Client: The target is a LytR/AlgR family response regulator transcription factor from Spirosomataceae, possibly just one domain of it, and the starting binder is a 73-residue minibinder. Which surface of the target does the binder cover?

Target sequence: MKTNSSKCCSRSLSLSKAKGFVHLGGRLHENPENISLLKADINYTHIYFTDGSHKLVATTLGILEKRLPKNFFRVNRSTVVSLKNIRPSENEDQIFGEKGGAIRISRRRKEAFKMQYQKFKQA
Starting binder: MSIKEKILKEIEKLIKELEKSGDDYIEKKFLKMLKRLRKRIRNGGFKDEKHLKDLFNAILDEIEDYREKKRNQ

Here is the predicted structure of the unmutated complex.
């Protein structure tokens, strides 16, 4: 459980912090390379990091989606993935996250996902 | 006093503060979030106290961040 970081959050975390950091809510700013997956929980968002930790923020997934760089893709109503942190599946209706959990791609987003993933793999 | 009761007291305190301090749009959003969480606690909606704590702390962190930014303007 990694709950003690809130005491480290002070005013010193600023927008002038390292280039490319994203404001995730409250005092949390993070390098998007450290983000694996975001999952909506009503009006909150669970943010899962590549080191296996997670945090809950009171910022909606829709708002966070707009702040994230292009290598993030919303695969369904409740889930945004980092394209560098997923594994493809033979089943076109799903992908796997880093931890092996199946993540469904909504029907109307499948073609856009394929296109974006191919572009990401070629870059 | 239970974790639920402690959190409810904190929520009531914050609601009073936010209702007193102004009409700013962001603070009204915090009020709505706090009132909804209060209702959910009163209706017995939490079996997992850790989940309740995480939800409350997420709101609190947003409020504290906003208050800090407001003070520095």
């Amino acid at each position: 459980m990694k709950t003690n970081s809130s005491k480290c959050c002070s005013r010193s975390l600023s927008l002038s912090k390292a280039k490319g950091f994203v404001h995730l809510g409250g005092r949390l700013h993070e390098n998007p390379e450290n983000i694996s997956l975001l999952k909506a929980d009503i009006n909150y968002t669970h943010i899962y990091f590549t080191d296996g930790s997670h945090k809950l923020v009171a910022t909606t997934l829709g708002i966070l989606e707009k702040r994230l760089p292009k290598n993030f893709f919303r695969v369904n109503r409740s889930t945004v993935v980092s394209l560098k942190n997923i594994r493809p599946s033979e089943n076109e209706d799903q992908i796997f996250g880093e931890k092996g959990g199946a993540i469904r791609i909504s029907r109307r987003r499948k073609e856009a996902f394929k296109m974006q993933y191919q572009k990401f793999k070629q870059a | 006093m239970s974790i639920k009761e402690k959190i409810l007291k904190e929520i009531e305190k914050l609601i009073k503060e936010l209702e007193k301090s102004g009409d700013d749009y962001i603070e009204k959003k915090f009020l709505k979030m706090l009132k909804r969480l209060r209702k959910r606690i009163r209706n017995g909606g939490f079996k997992d106290e850790k989940h309740l704590k995480d939800l409350f702390n997420a709101i609190l962190d947003e409020i504290e961040d906003y208050r800090e930014k407001k003070r520095n303007q």

Consultant: It covers a patch made of the target's loop at G25, G26 and R27, the strand residues Y44, L56 and V57, and the neighbouring loop residues A58 and T59. Most of the contact comes from the binder's helix 3. There, L55, A58 and I59 meet the apolar and aromatic part around target Y44, while D61, E62 and D65 face the glycine loop and R27. M33 on helix 2 adds a contact with target A58. The structures are computed models, not measured ones, and so is every effect on binding: each is inferred from how a structure prediction model rates the interface.

Client: Start with H to Y at position 51, on helix 3. Where does this mutant land relative to the reference?

Consultant: Far above it, by prediction, so it becomes the new reference. H51 only just reaches target D41, whereas Y51 forms a hydrogen bond with it. A likely reason is that tyrosine's hydroxyl gives the acid a polar partner.

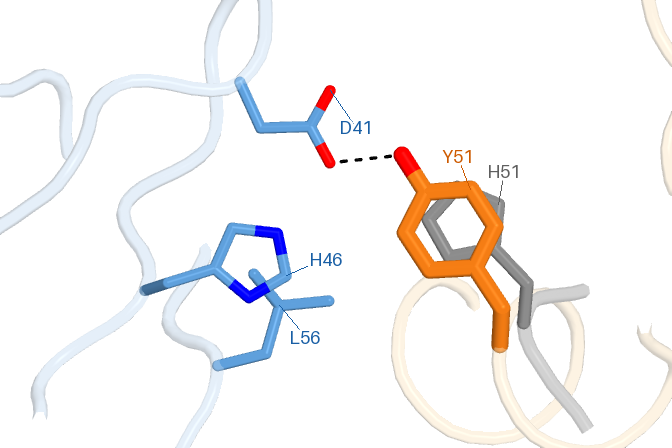
H51Y in close-up, old side chain gray and new one orange, with target residues D41, H46 and L56 in blue. Throughout, dashed lines are the polar contacts of just the one model drawn; the text counts only contacts that most of the models share.

Client: Next, E to D at position 62, also on helix 3. It would impair recognition of the target. True?

Consultant: True, and the predicted loss is large; the reference stays. E62 lies against target G25 and G26, and its side chain hydrogen-bonds to the backbone of G26 and to T59. With D62 the model settles on no reliable placement, so there are no new contacts to read. Aspartate keeps the charge but is shorter, and probably cannot make the same reach.

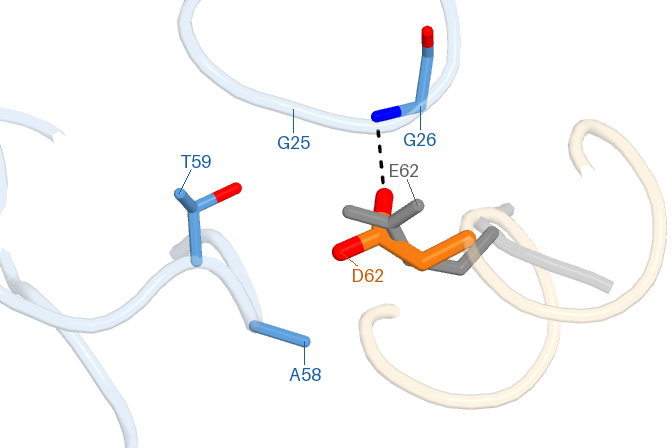
E62D in close-up, with target residues G25, G26, A58 and T59.

Client: Now a double mutant on helix 3: D to E at position 54 and L to I at position 55. Is it a stronger or a weaker candidate for binding the target?

Consultant: Weaker, the model suggests, and the reference is kept. D54 rests on target L56, but E54 only grazes L56 and the target's H54. I55 still touches Y44 and L56, as L55 does. Elsewhere, the binder's A58 loses Y44 while Y51 gains a hydrogen bond to H46. The lost packing may outweigh that gain, but the pair cannot be split into separate effects.

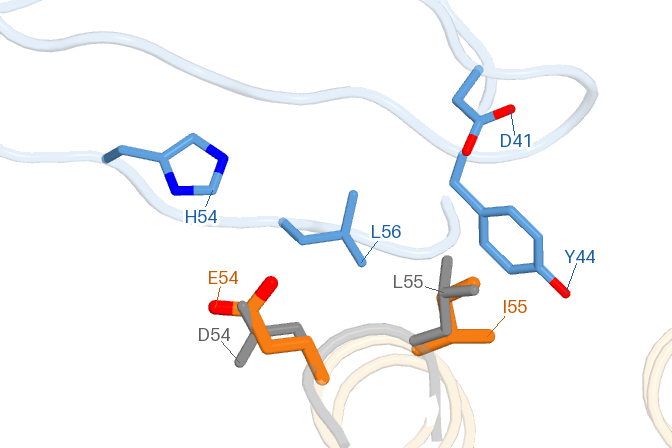
L55I and D54E in close-up, with target residues D41, Y44, H54 and L56.

Client: Take I to L at position 59, further along helix 3. Is this mutant a tighter or a looser binder than the reference?

Consultant: Neither; predicted affinity is about the same, and the reference is unchanged. I59 sits against target Y44, while L59 turns to target A58. The binder's own A58 trades target A58 for L56, and new contacts appear from R40 to D41 and from Y51 to H46. Isoleucine and leucine are similar in size and equally apolar, which may be why the swap is tolerated.

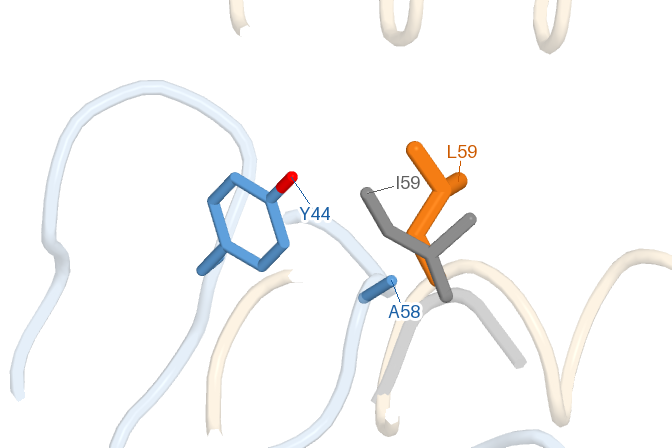
I59L in close-up, with target residues Y44 and A58.

Client: What about D to N at position 65, near the end of helix 3? Is the mutation favourable or unfavourable for binding?

Consultant: Unfavourable, according to the prediction, so it is not carried forward. Both D65 and N65 touch target G26 and R27, so the list of contacts does not explain the drop. Charge might: asparagine is neutral, and an acid is the better match for positively charged R27.

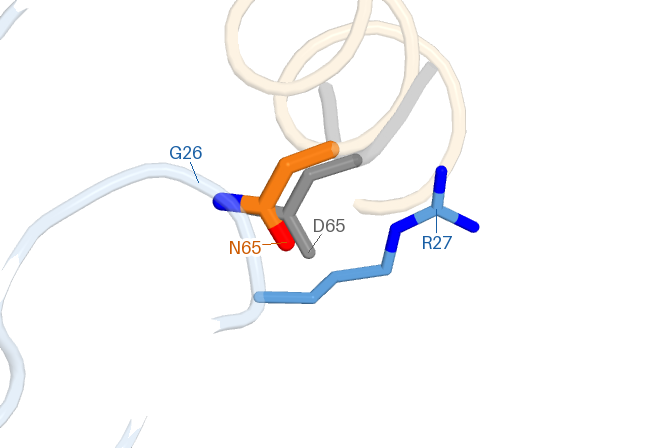
D65N in close-up, with target residues G26 and R27.

Client: Then two mutations together: L to V at position 55 and D to Y at position 65. How does the mutant stack up against the reference?

Consultant: Behind it, in the model's estimate, and the reference remains. V55 keeps L55's contacts with target Y44 and L56. Y65 keeps G26 and R27 and adds H23. The binder's A58, however, no longer packs against Y44, which may be part of the cost. Which mutation is responsible stays open.

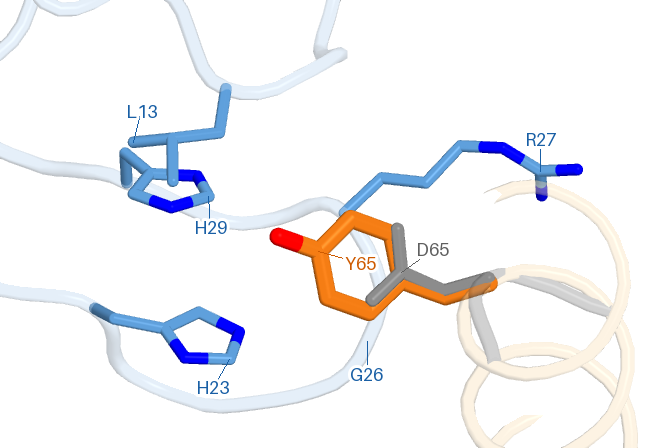
D65Y in close-up, the old binder laid onto the new pose, with target residues L13, H23, G26, R27 and H29.

Client: Consider D to Y at position 65 again, this time with E to K at position 19 on helix 1. Where does this one land?

Consultant: Above the reference, by prediction, and both mutations are carried forward. Y65 again touches target H23, G26 and R27, where D65 meets only the last two. Position 19 has no steady target contact before or after. The aromatic ring's extra contact with H23 is a plausible benefit, but the gain belongs to the pair, since neither mutation is tested alone.

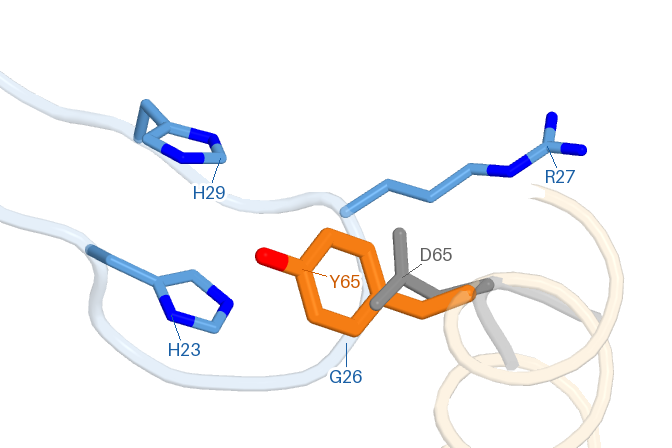
D65Y in close-up, the old binder laid onto the new pose, with target residues H23, G26, R27 and H29.

Client: Staying on helix 1, K to E at position 20. This mutation would impair recognition of the target. True?

Consultant: True, as predicted; the reference stands. Neither K20 nor E20 has a steady contact with the target. R40 gains a salt bridge with D41 and Y51 a hydrogen bond to H46, while D61 loses its packing on R27. Those changes do not clearly account for the result, and its cause remains unexplained.

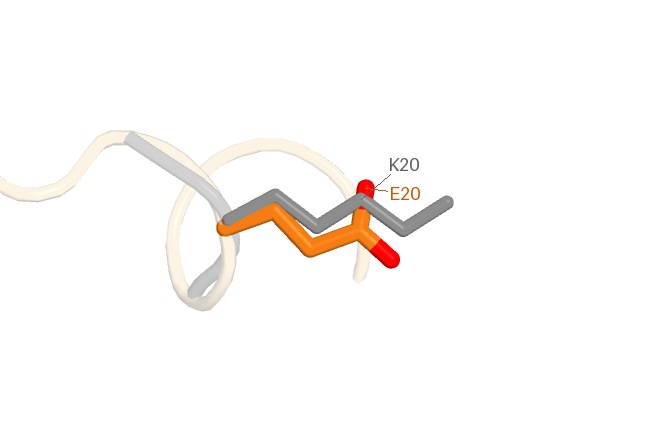
K20E in close-up, the old binder laid onto the new pose, with no target residue near enough to be drawn.

Client: Another pair on helix 3: D to S at position 54 and E to M at position 62. Is it a stronger or a weaker candidate?

Consultant: Much weaker, it is predicted, so the reference holds. There, D54 packs on target L56, and E62 touches G26 and A58 while hydrogen-bonding to the backbone of G26 and to T59. The mutant's placement is too uncertain to show what replaces them. Methionine has no charge and cannot stand in for glutamate's hydrogen bonds, a likely problem, though the share due to S54 is unknown.

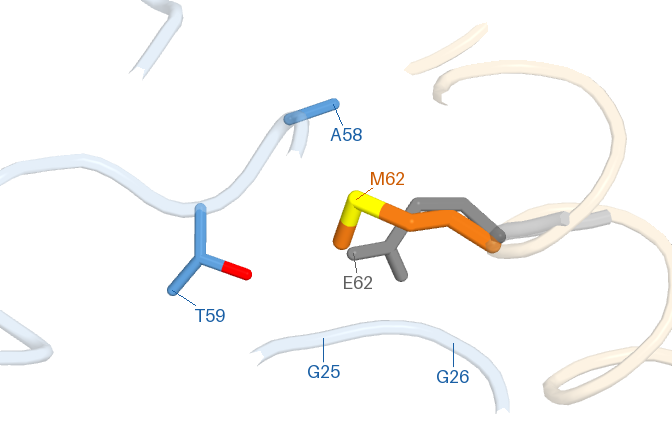
E62M in close-up, with target residues G25, G26, A58 and T59.

Client: And Y to F at position 51 together with E to R at position 62? Is this mutant a tighter or a looser binder?

Consultant: Far looser, on the computed evidence, and the reference is retained. Y51 hydrogen-bonds to target D41, and E62 to T59 and the backbone of G26. No trustworthy pose emerges for the mutant. Phenylalanine lacks the hydroxyl and arginine reverses the charge, so either could contribute; this pair does not tell them apart.

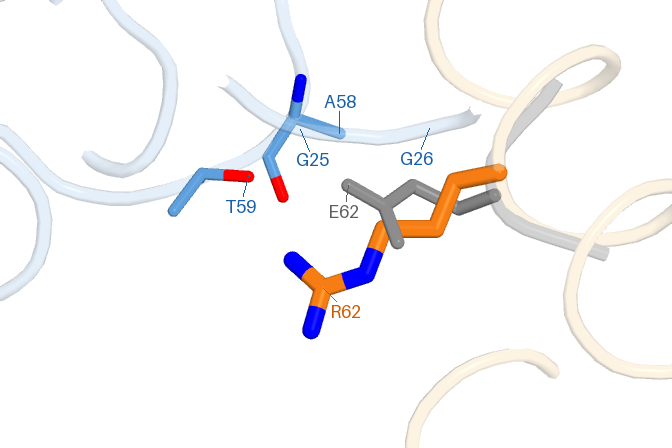
E62R in close-up, the mutant laid onto the earlier design's pose, with target residues G25, G26, A58 and T59.

Client: Try E to F at position 62 by itself. Favourable or unfavourable for binding?

Consultant: Strongly unfavourable, in prediction; the reference does not change. E62's hydrogen bonds to T59 and the G26 backbone are again at stake, and again the model finds no dependable placement. An apolar ring cannot replace those polar links, which probably matters more than any bulk it adds.

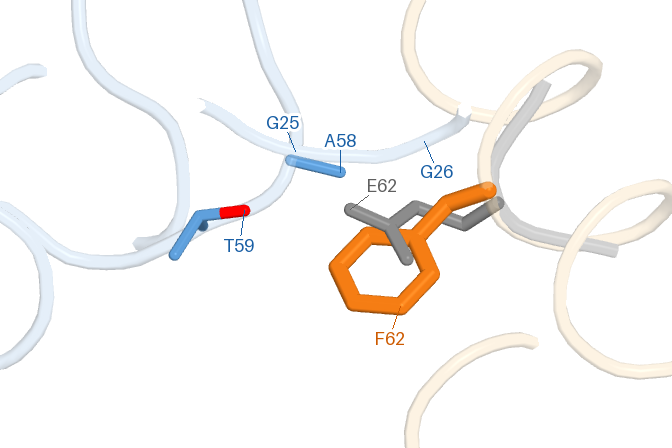
E62F in close-up, with target residues G25, G26, A58 and T59.

Client: Next door, D to N at position 61. How does it stack up against the reference?

Consultant: Roughly level, the prediction says, and the reference stays in place. D61 packs on target G26 and R27, and its side chain hydrogen-bonds to the backbone of R27. N61 keeps only a marginal touch on G26. The loss of contact would suggest a penalty, yet none is predicted; perhaps D61 contributes little here.

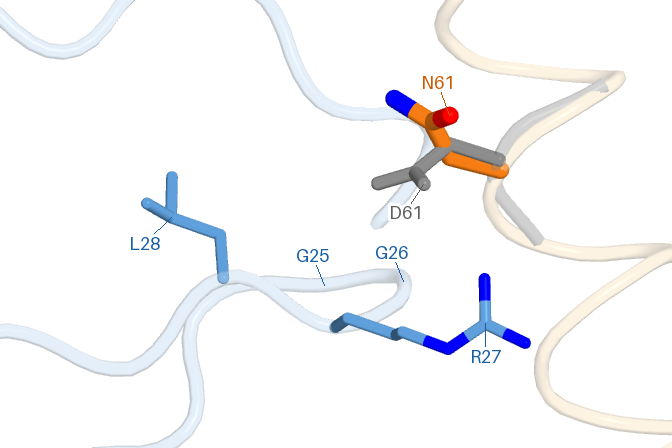
D61N in close-up, with target residues G25, G26, R27 and L28.

Client: Now A to G at position 58, in the middle of the helix 3 contact. Where does the mutant land?

Consultant: Far below the reference, by prediction, so alanine is kept. A58 packs on target Y44, V57 and A58. With G58 the model offers no firm pose. Glycine has no side chain to make that packing and makes a helix more flexible, a reasonable explanation for the drop.

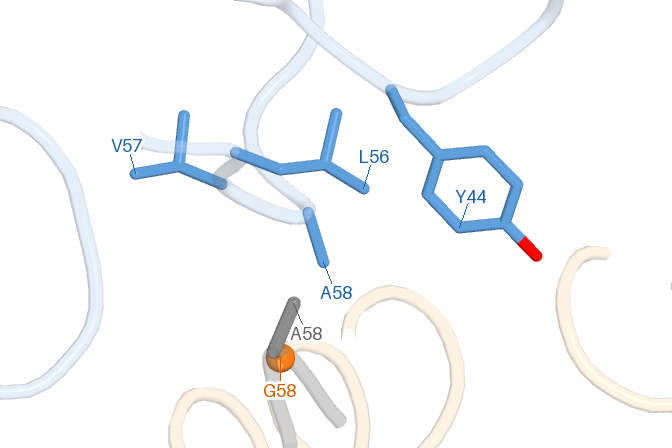
A58G in close-up, with target residues Y44, L56, V57 and A58.

Client: Y to F at position 51, now alone. Would it impair recognition of the target?

Consultant: Yes, severely, if the prediction holds; Y51 stays in the reference. The hydrogen bond to target D41 disappears, and F51 packs on H46 instead. R36 gains a hydrogen bond to N43, but D54 loses L56 and D61 loses R27. Since the two side chains differ only by a hydroxyl, that group is probably what matters.

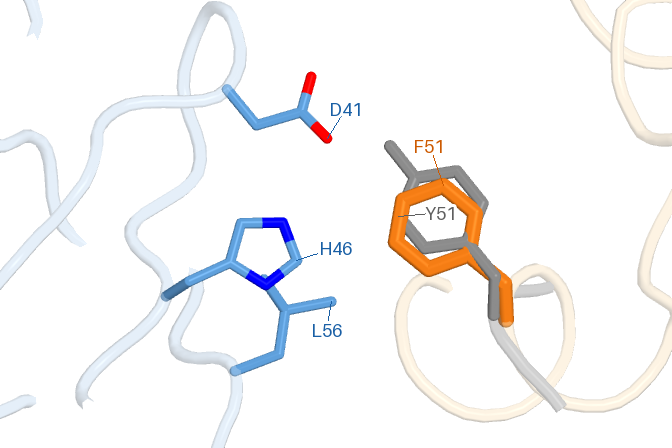
Y51F in close-up, with target residues D41, H46 and L56.

Client: Then E to L at position 68, near the end of helix 3. Is it a stronger or a weaker candidate?

Consultant: Weaker, as modelled, and the reference is unchanged. E68 forms a salt bridge with target R27, while L68 hardly meets it. Leucine carries no charge to pair with the arginine, which likely explains the loss.

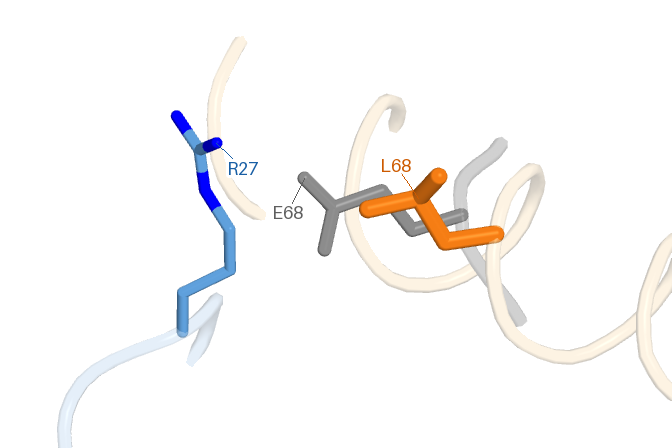
E68L in close-up, with target residue R27.

Client: Back to position 55, with L to A alone. Is this mutant a tighter or a looser binder?

Consultant: Tighter, by prediction, and it becomes the reference. L55 packs on target Y44 and L56; A55 keeps only Y44. Meanwhile R40 forms a salt bridge with D41, and Y51 adds a hydrogen bond to H46. The smaller side chain may let its neighbours settle better. That is tentative, because K20E shows the same two gains and is still predicted to be worse.

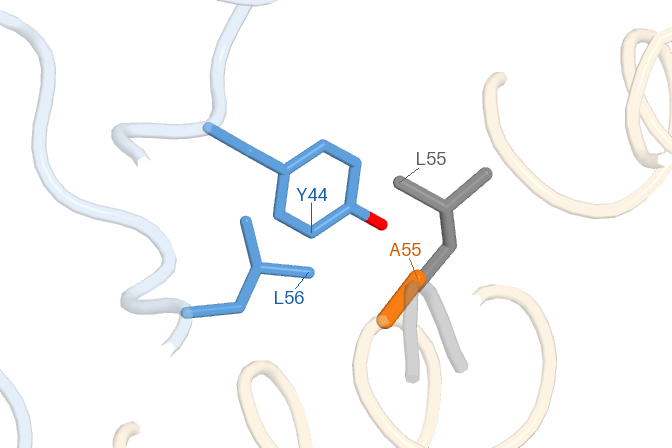
L55A in close-up, with target residues Y44 and L56.

Client: On helix 2, R to M at position 36. Favourable or unfavourable?

Consultant: Favourable, the model indicates, and this mutant becomes the reference. R36 only brushes target I42 and N43, while M36 packs firmly on N43. Y51 gives up its packing on D41. An uncharged, flexible side chain may suit this spot better than arginine.

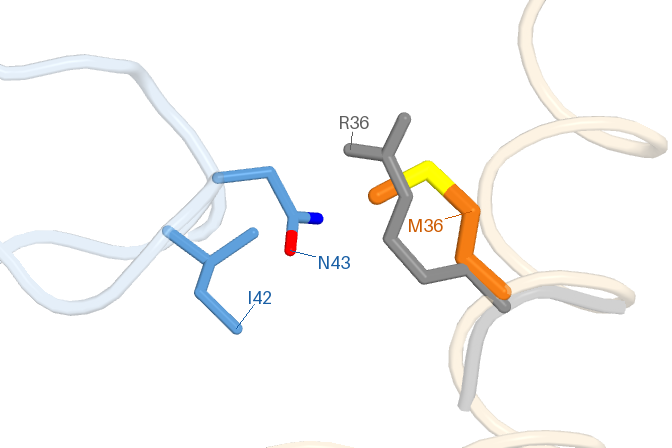
R36M in close-up, with target residues I42 and N43.

Client: Which design is best overall, and what does it carry?

Consultant: The R36M mutant. It carries H51Y, E19K, D65Y, L55A and R36M, and is predicted to be far better than the starting binder. Whether it binds in reality is unknown.

Final binder: MSIKEKILKEIEKLIKELKKSGDDYIEKKFLKMLKMLRKRIRNGGFKDEKYLKDAFNAILDEIEYYREKKRNQ

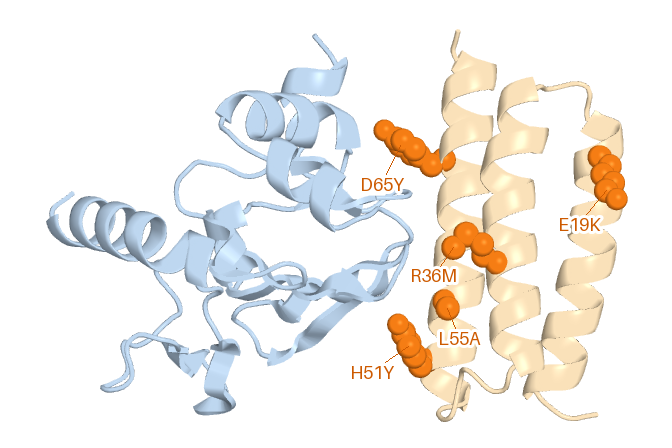
The whole final complex, target pale blue and binder pale orange, with the side chains that differ from the start shown as orange spheres.

Client: So what does this target want from a binder?

Consultant: The predictions favour a helix that places polar groups precisely around a small apolar contact. Position 51 needs tyrosine, whose hydroxyl reaches target D41; phenylalanine is a poor substitute. Position 62 needs glutamate for T59 and the G26 backbone: aspartate and phenylalanine each fail alone, and methionine and arginine fail in pairs. Position 58 needs alanine, not glycine, beside Y44.

Around R27, an acid at position 68 is favoured over leucine. At position 65, asparagine looks worse than aspartate, while tyrosine is promising but unproven alone, having one better and one worse pairing. Position 61 tolerates asparagine, and position 59 accepts isoleucine or leucine.

Alanine is favoured over leucine at position 55; valine and isoleucine appear only in weaker pairs. Methionine is preferred to arginine at position 36. It seems wise to avoid shortening or neutralising E62, removing the hydroxyl of Y51, or assuming that a residue without target contacts is free to change, as K20E warns.